Student: The target is pyrroloquinoline quinone biosynthesis protein D from Paracoccus sanguinis: MSAALTDDGRATAGRADPSTASPAQAQPPAAGPGMGVTDRPVLPRGVRLHDDRVRGTKVLLGPETALMLDEIGAAIIAEIDGRRDVAEIGAALAGRYGADLDEVLPDIVEFLADMAGRRLVDQA

The starting design is a 68-residue minibinder: MSRYYPEESLYDFFSDYNSEDIKELVSENDMPYSFYYALKYVIDNVEDEEIRRKAVTEILKIYFRKLQ

Co-folded model of the target and the binder:
């Protein structure tokens, strides 16, 4: 499992509007408080998953702070690639750990929403 | 359910890092050469541990802010 800096995701394919050449009408909500199963998470520039060998943990390093993660938190962050939505990430993790998706998905959503509130995860 | 520990400032987080740990951090993160060189210079030339750690931390903070 590697720390991946995800590609530039897309804001939600929001409501394209009347007709003409493609202005994006819908902006993603700035710093929305939640993260839903159909959103595509991405790590913002300046945020990276770091393997902290000094403490033996994975750490989410941001511009001013560090957030140490447990093994499951680190696994969730490591799956972020800017292409898959939360449901797809959850399915991959559930399969990898032999867990029931319906049991783990709410926890994954809650964790990613918390990270989004901290500006450590954005929506593509 | 919490999958993380309380947030720390970068100064507090890196307080346990020695010079080798900082060099490894720089190598693993593919920092632009200007930041790598500045950090290496501080590590190699600043003898006072507290001043060295603060200087390293401030350079890292600038790097992470500029990625925004």
């Amino acid at each position: 499992m590697s720390a991946a800096l995800t590609d530039d995701g897309r804001a939600t394919a929001g409501r394209a509007d009347p007709s003409t050449a493609s202005p994006a009408q819908a902006q993603p909500p700035a710093a929305g408080p939640g993260m839903g199963v159909t959103d595509r998470p991405v790590l913002p520039r300046g945020v990276r998953l770091h393997d902290d060998r000094v403490r033996g943990t994975k750490v989410l390093l941001g511009p001013e702070t560090a957030l140490m993660l447990d093994e499951i938190g680190a696994a969730i962050i490591a799956e972020i690639d800017g292409r898959r939505d939360v449901a797809e990430i959850g399915a991959a993790l559930a399969g990898r750990y032999g867990a029931d998706l319906d049991e783990v998905l709410p926890d994954i959503v809650e964790f990613l929403a918390d990270m989004a509130g901290r500006r450590l995860v954005d929506q593509a | 359910m919490s999958r993380y520990y309380p947030e720390e400032s970068l100064y507090d987080f890196f307080s346990d890092y020695n010079s080798e740990d900082i060099k490894e951090l720089v190598s693993e993160n593919d920092m632009p050469y200007s930041f790598y060189y500045a950090l290496k210079y501080v590590i190699d030339n600043v003898e006072d541990e507290e001043i060295r750690r603060k200087a390293v931390t401030e350079i890292l903070k600038i790097y992470f802010r500029k990625l925004q």

How does it sit?

Tutor: A short binder strand pairs with the target's strand at A66 and M68. Binder Y4 lies against target L67, L69, F111 and M115, while binder F13 covers target V59, L61 and A66. Around them, binder acids meet target R53, R55 and R118. All structures and binding verdicts here come from computation, not experiment.

Student: What happens with E to P at position 8 and E to P at position 28?

Tutor: The pair underperforms in silico, with no reliable pose. Binder E8 had a backbone hydrogen bond to target A66, and binder E28 a salt bridge to target R53. Proline lacks a backbone NH and disrupts strands and helices, so either mutation could be responsible.

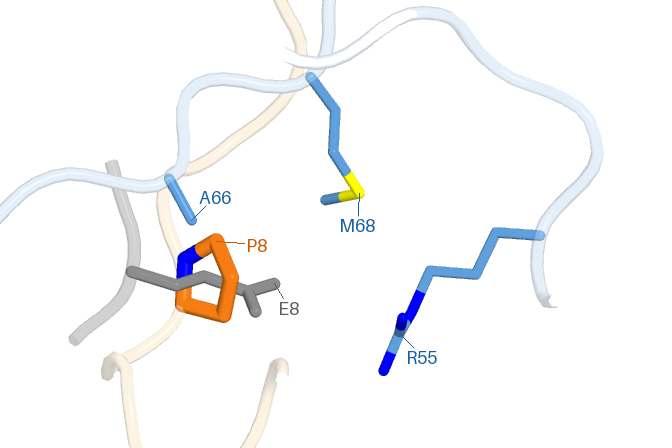
E to P at binder position 8 near target R55, A66 and M68, with the old side chain gray, the new orange and target residues blue. Only one of the repeated predictions is pictured each time, with dashes for its possible hydrogen bonds; the discussion ignores those that don't recur across predictions.

Student: And R to E at position 65?

Tutor: It is predicted to be neutral, so the incumbent, our best design so far, stays. A salt bridge to target E64 becomes a meeting of like charges, suggesting that this bridge contributes little.

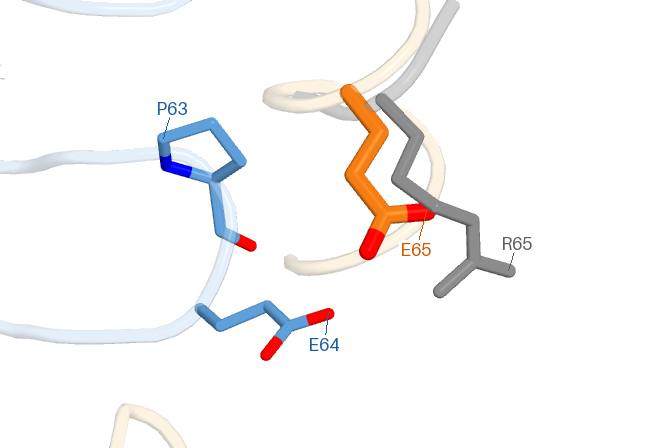
R to E at binder position 65, near target P63 and E64.

Student: What about R to N at position 3?

Tutor: The score is essentially unchanged, and the incumbent stands. Binder R3 bonded to target D70 and touched I72, G73 and F111; asparagine holds no lasting contact. Binder Y5 takes over target L67 and F111 from binder Y4, which may compensate.

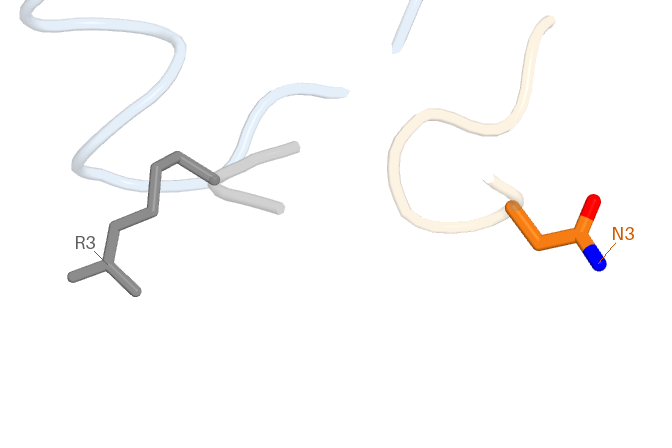
R to N at binder position 3, with no target residue near enough to draw.

Student: Suppose we make R to P at position 3 and Y to P at position 4?

Tutor: That round is a tie in silico and is not kept. Both positions let go of the target, but binder Y5 reaches target L67 and F111, and binder P6 inherits the backbone bond to target M68. The strand apparently slides by one residue, letting one tyrosine replace another.

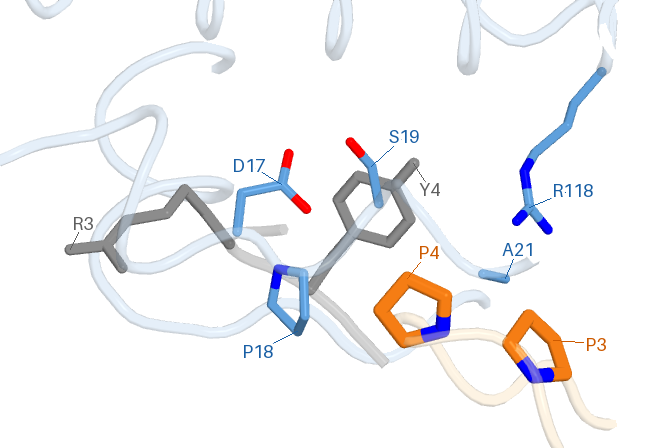
R to P at binder position 3 and Y to P at position 4, with target D17, P18, S19, A21 and R118.

Student: How do D to Q at position 21 and N to Q at position 29 fare?

Tutor: They give a predicted loss. Binder residue 21 still touches target V54, and residue 29 keeps its hydrogen bond to target R48 but stops packing against it. That small difference hardly explains the result.

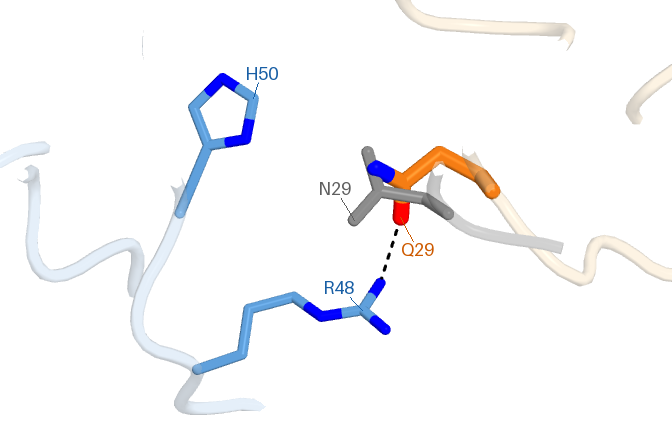
N to Q at binder position 29, near target R48 and H50.

Student: What of N to R at position 29 with K to D at position 61?

Tutor: This variant is inferior by the score and has no trustworthy pose. Binder N29 bonded to target R48, and binder K61 paired with target E64. Each mutation would put like charges together, so repulsion is plausible at either site.

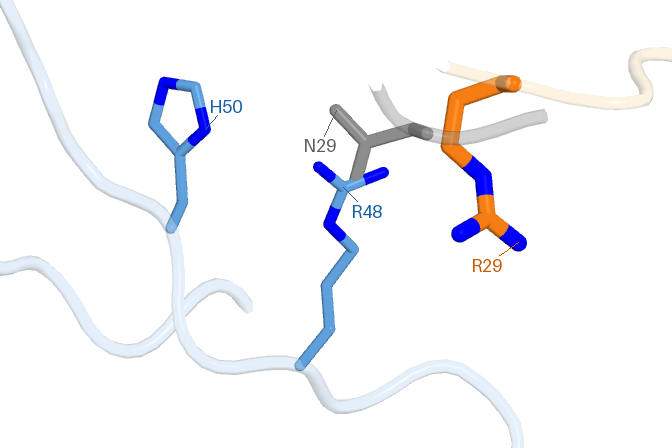
N to R at binder position 29, near target R48 and H50.

Student: And E to L at position 7 with R to E at position 65?

Tutor: The combination is predicted to be deleterious, and its pose is uncertain. The mutation at 65 was neutral alone, which points toward position 7. Leucine cannot reproduce binder E7's hydrogen bond to target T65 or its salt bridge to target R118.

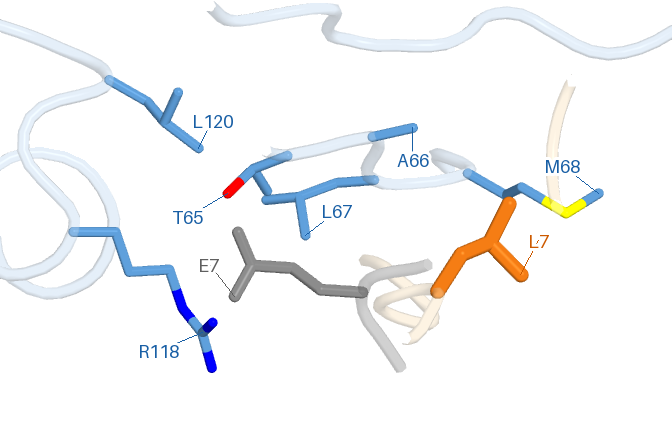
E to L at binder position 7, near target T65, L67 and R118.

Student: What comes of N to S at position 29 and L to Y at position 60?

Tutor: A predicted gain, and both enter the incumbent. Binder S29 rests against target R48 without the former hydrogen bond. Binder Y60 grazes target G46, L61 and G62, where leucine had no stable contact. Binder Y5 also gains target L67 and F111, so the credit is hard to assign.

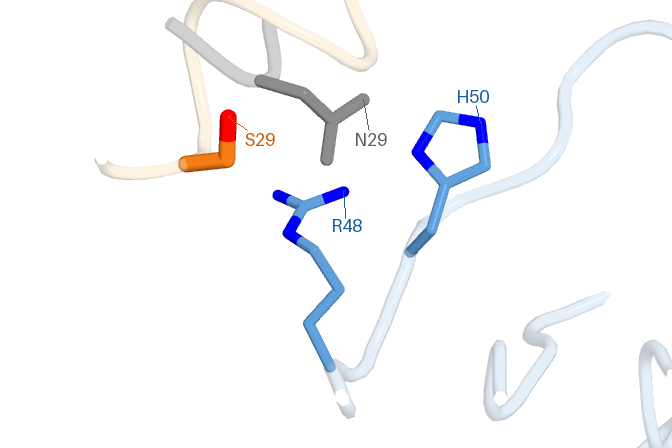
N to S at binder position 29, near target R48 and H50.

Student: How about F to K at position 64 and L to A at position 67?

Tutor: The predicted loss is large, and no dependable pose emerges. In the incumbent, binder F64 covers the target loop at G46, V47, G62 and P63, and binder L67 leans on target R45. Swapping a ring for a charge and shortening the leucine could each undermine that packing.

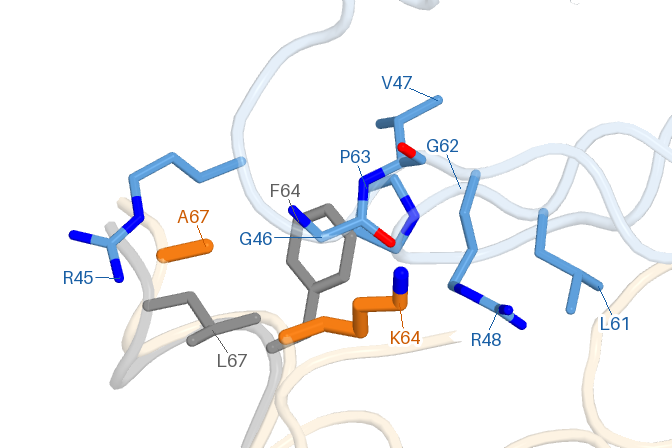
F to K at binder position 64 and L to A at position 67, near target R45, G46, V47 and P63.

Student: What does E to D at position 7 do?

Tutor: It underperforms badly in silico. Aspartate still touches target L67 but loses the hydrogen bond to T65 and the salt bridge to R118. The charge is identical, so glutamate's extra carbon probably supplies necessary reach.

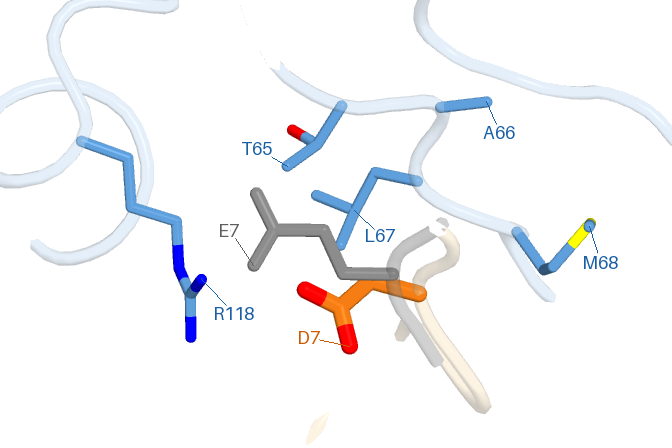
E to D at binder position 7, near target T65, L67 and R118.

Student: And E to L at position 8 with S to H at position 29?

Tutor: This design outperforms the incumbent in silico and replaces it. Binder L8 trades a salt bridge with target R55 for packing, keeping the backbone bond to target A66. Binder H29 retains target R48 and adds packing and a hydrogen bond with target H50. Either mutation could be helping.

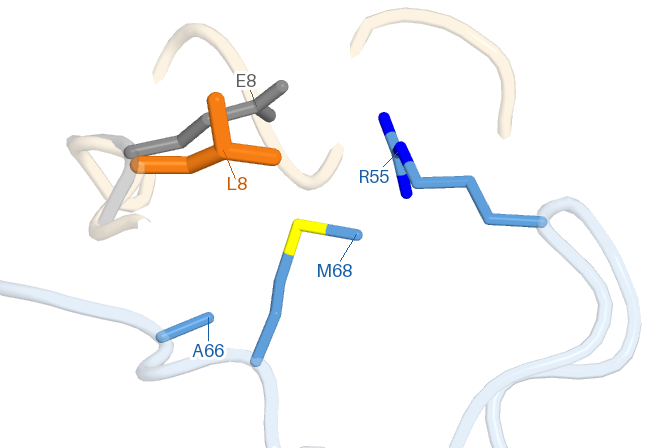
E to L at binder position 8, near target R55, A66 and M68.

Student: What about L to F at position 25?

Tutor: That brings a large predicted gain and a new incumbent. Leucine touched only target H50, whereas phenylalanine spans H50 and L61, probably filling the space better. The pose shifts too: binder E28 regains its salt bridge to target R53, and binder H29 hydrogen-bonds to target R48.

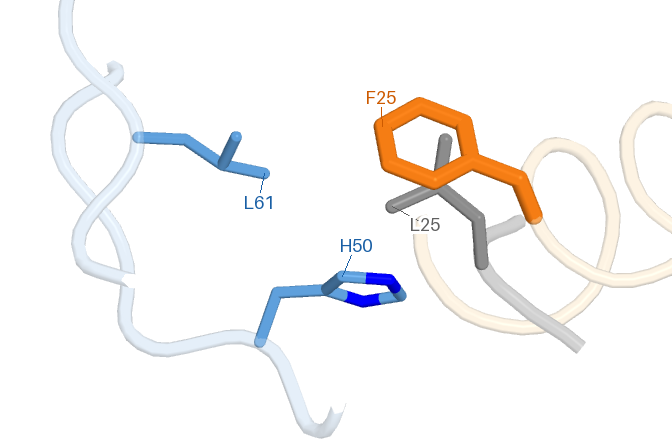
L to F at binder position 25, near target H50 and L61.

Student: Suppose we make Y to N at position 5 and F to Y at position 25?

Tutor: The result is far inferior by the score. Binder Y5 covered target L67, L69, F111 and M115; asparagine makes only a backbone bond to target M68, in a shifted pose. Binder Y25 keeps target H50 and L61. The missing ring at 5 is the likelier cause, though the added hydroxyl at 25 may contribute.

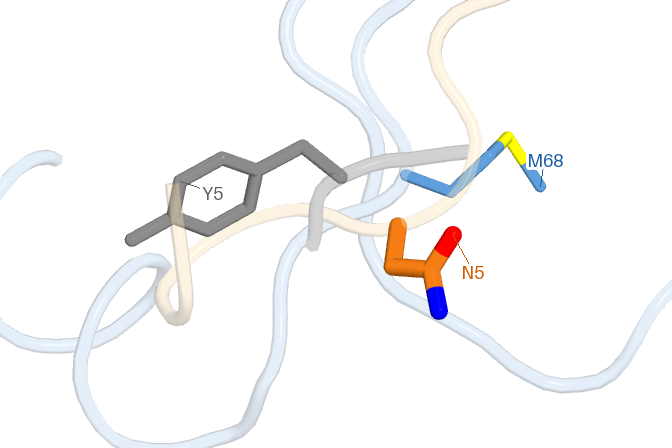
Y to N at binder position 5, near target M68.

Student: How does L to E at position 10 fare?

Tutor: It is predicted to be strongly deleterious. Binder L10 packed against target E64 and T65, with a backbone bond to E64. Glutamate bonds to the T65 backbone instead, and the pose moves. An acid pressed against target E64 is probably unfavorable.

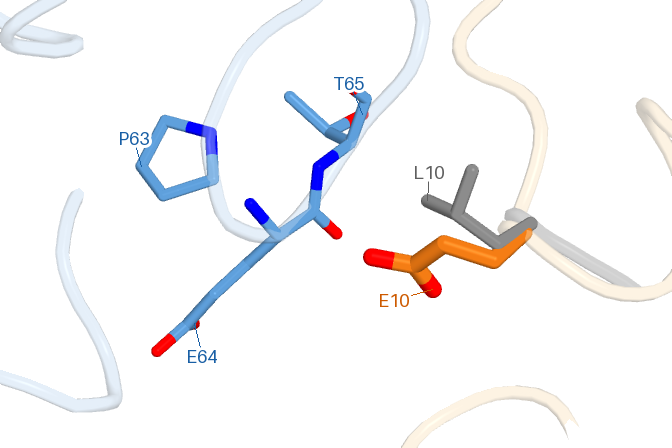
L to E at binder position 10, near target P63, E64 and T65.

Student: And F to W at position 25 with L to I at position 67?

Tutor: Together they underperform in silico. Binder residue 25 still meets target H50 and L61, and binder residue 67 still meets target G46 and R48, so the contacts offer no explanation. Tryptophan's bulk or isoleucine's branching might fit less well.

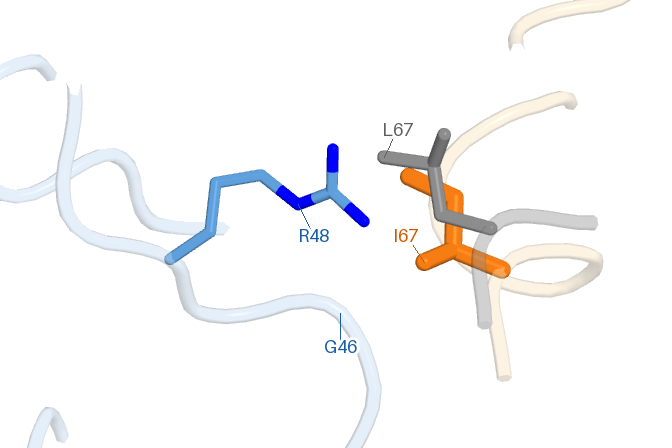
L to I at binder position 67, near target G46 and R48.

Student: What happens with F to P at position 13 and E to K at position 28?

Tutor: A steep predicted loss follows, with no credible pose. Binder F13 covered target H50, D52, V59, L61 and A66; proline removes that ring and may distort the helix. Binder K28 would also face target R53 with the same charge. Both could do harm.

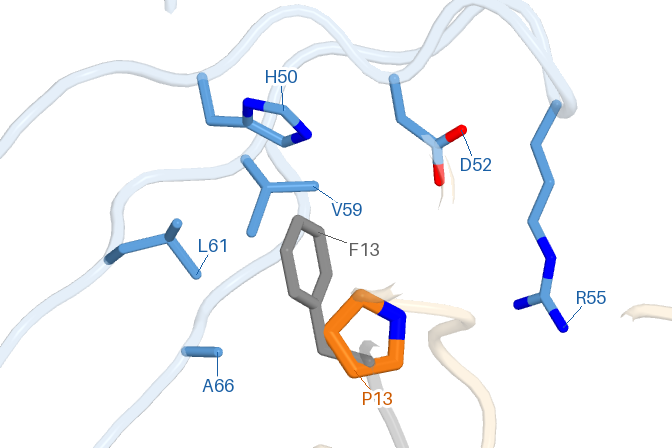
F to P at binder position 13, near target H50, D52, V59, L61 and A66.

Student: What of D to Y at position 12 and F to Y at position 13?

Tutor: They are much inferior by the score. Binder Y12 only brushes target R55, losing a backbone hydrogen bond. Binder Y13 gains a hydrogen bond to target D52 but loses H50. The pose shifts, and binder Y5 leaves target L67, L69 and F111. The new bond apparently cannot offset this rearrangement.

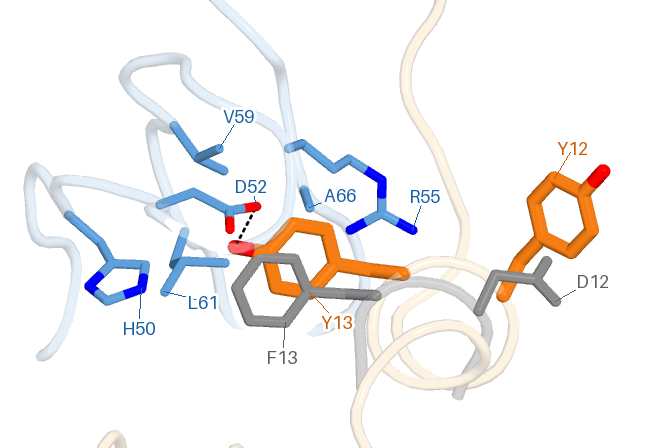
D to Y at binder position 12 and F to Y at position 13, near target H50, D52 and R55.

Student: And R to K at position 3 with P to V at position 6?

Tutor: The pair is predicted to be beneficial and is carried forward. The salt bridge from binder position 3 moves from target D70 to D107, and binder V6 keeps the backbone bond to target M68. In the shifted pose, binder Y4 gains target D70 and I72. Valine suits a strand better than proline, but the two effects cannot be separated.

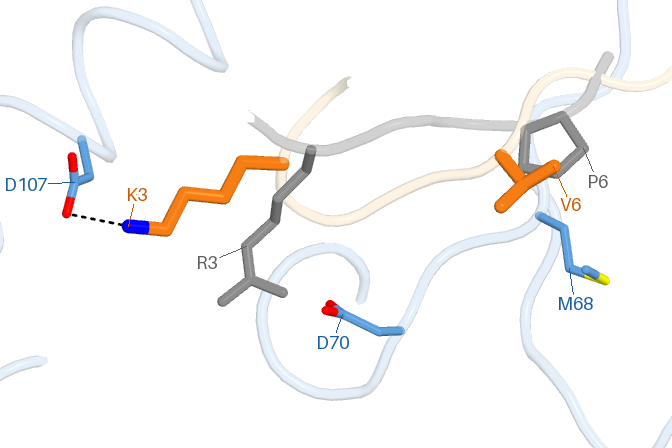
R to K at binder position 3 and P to V at position 6, near target M68, D70 and D107.

Student: Which design is best overall?

Tutor: This latest incumbent, with K3, V6, L8, F25, H29 and Y60. It is far superior to the start by the score, and its interface is confidently predicted: MSKYYVELSLYDFFSDYNSEDIKEFVSEHDMPYSFYYALKYVIDNVEDEEIRRKAVTEIYKIYFRKLQ

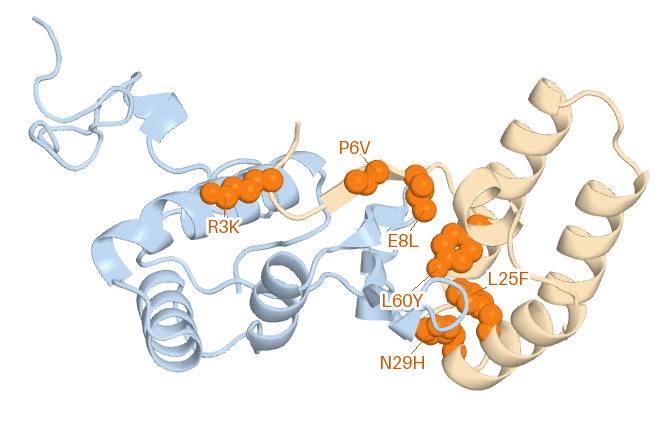
The whole final complex, with the target pale blue, the binder pale orange and side chains that differ from the start as orange spheres.

Student: So what does this target want from a binder?

Tutor: The predictions favor a strand pairing with target A66 and M68 through binder positions 8 and 6, supported by aromatic packing. Binder Y4 and Y5 cover the patch around target F111, binder F13 and F25 share target H50 and L61, and binder F64 covers the loop around target G46 and P63. The clearest single gain is phenylalanine at 25.

They also favor glutamate at binder position 7, long enough to reach target R118, and leucine rather than an acid at 10. The best design keeps binder D16 and E28 opposite target R55 and R53, and places binder H29 against target R48 and H50. Binder positions 3 and 65 appear more forgiving.

Judging from the paired mutations, avoid proline at binder positions 8, 13 and 28, positive charges facing the target's arginines, and polar replacements for the rings at 5 and 64. No variant with a larger ring than phenylalanine at 13 or 25 is favored either.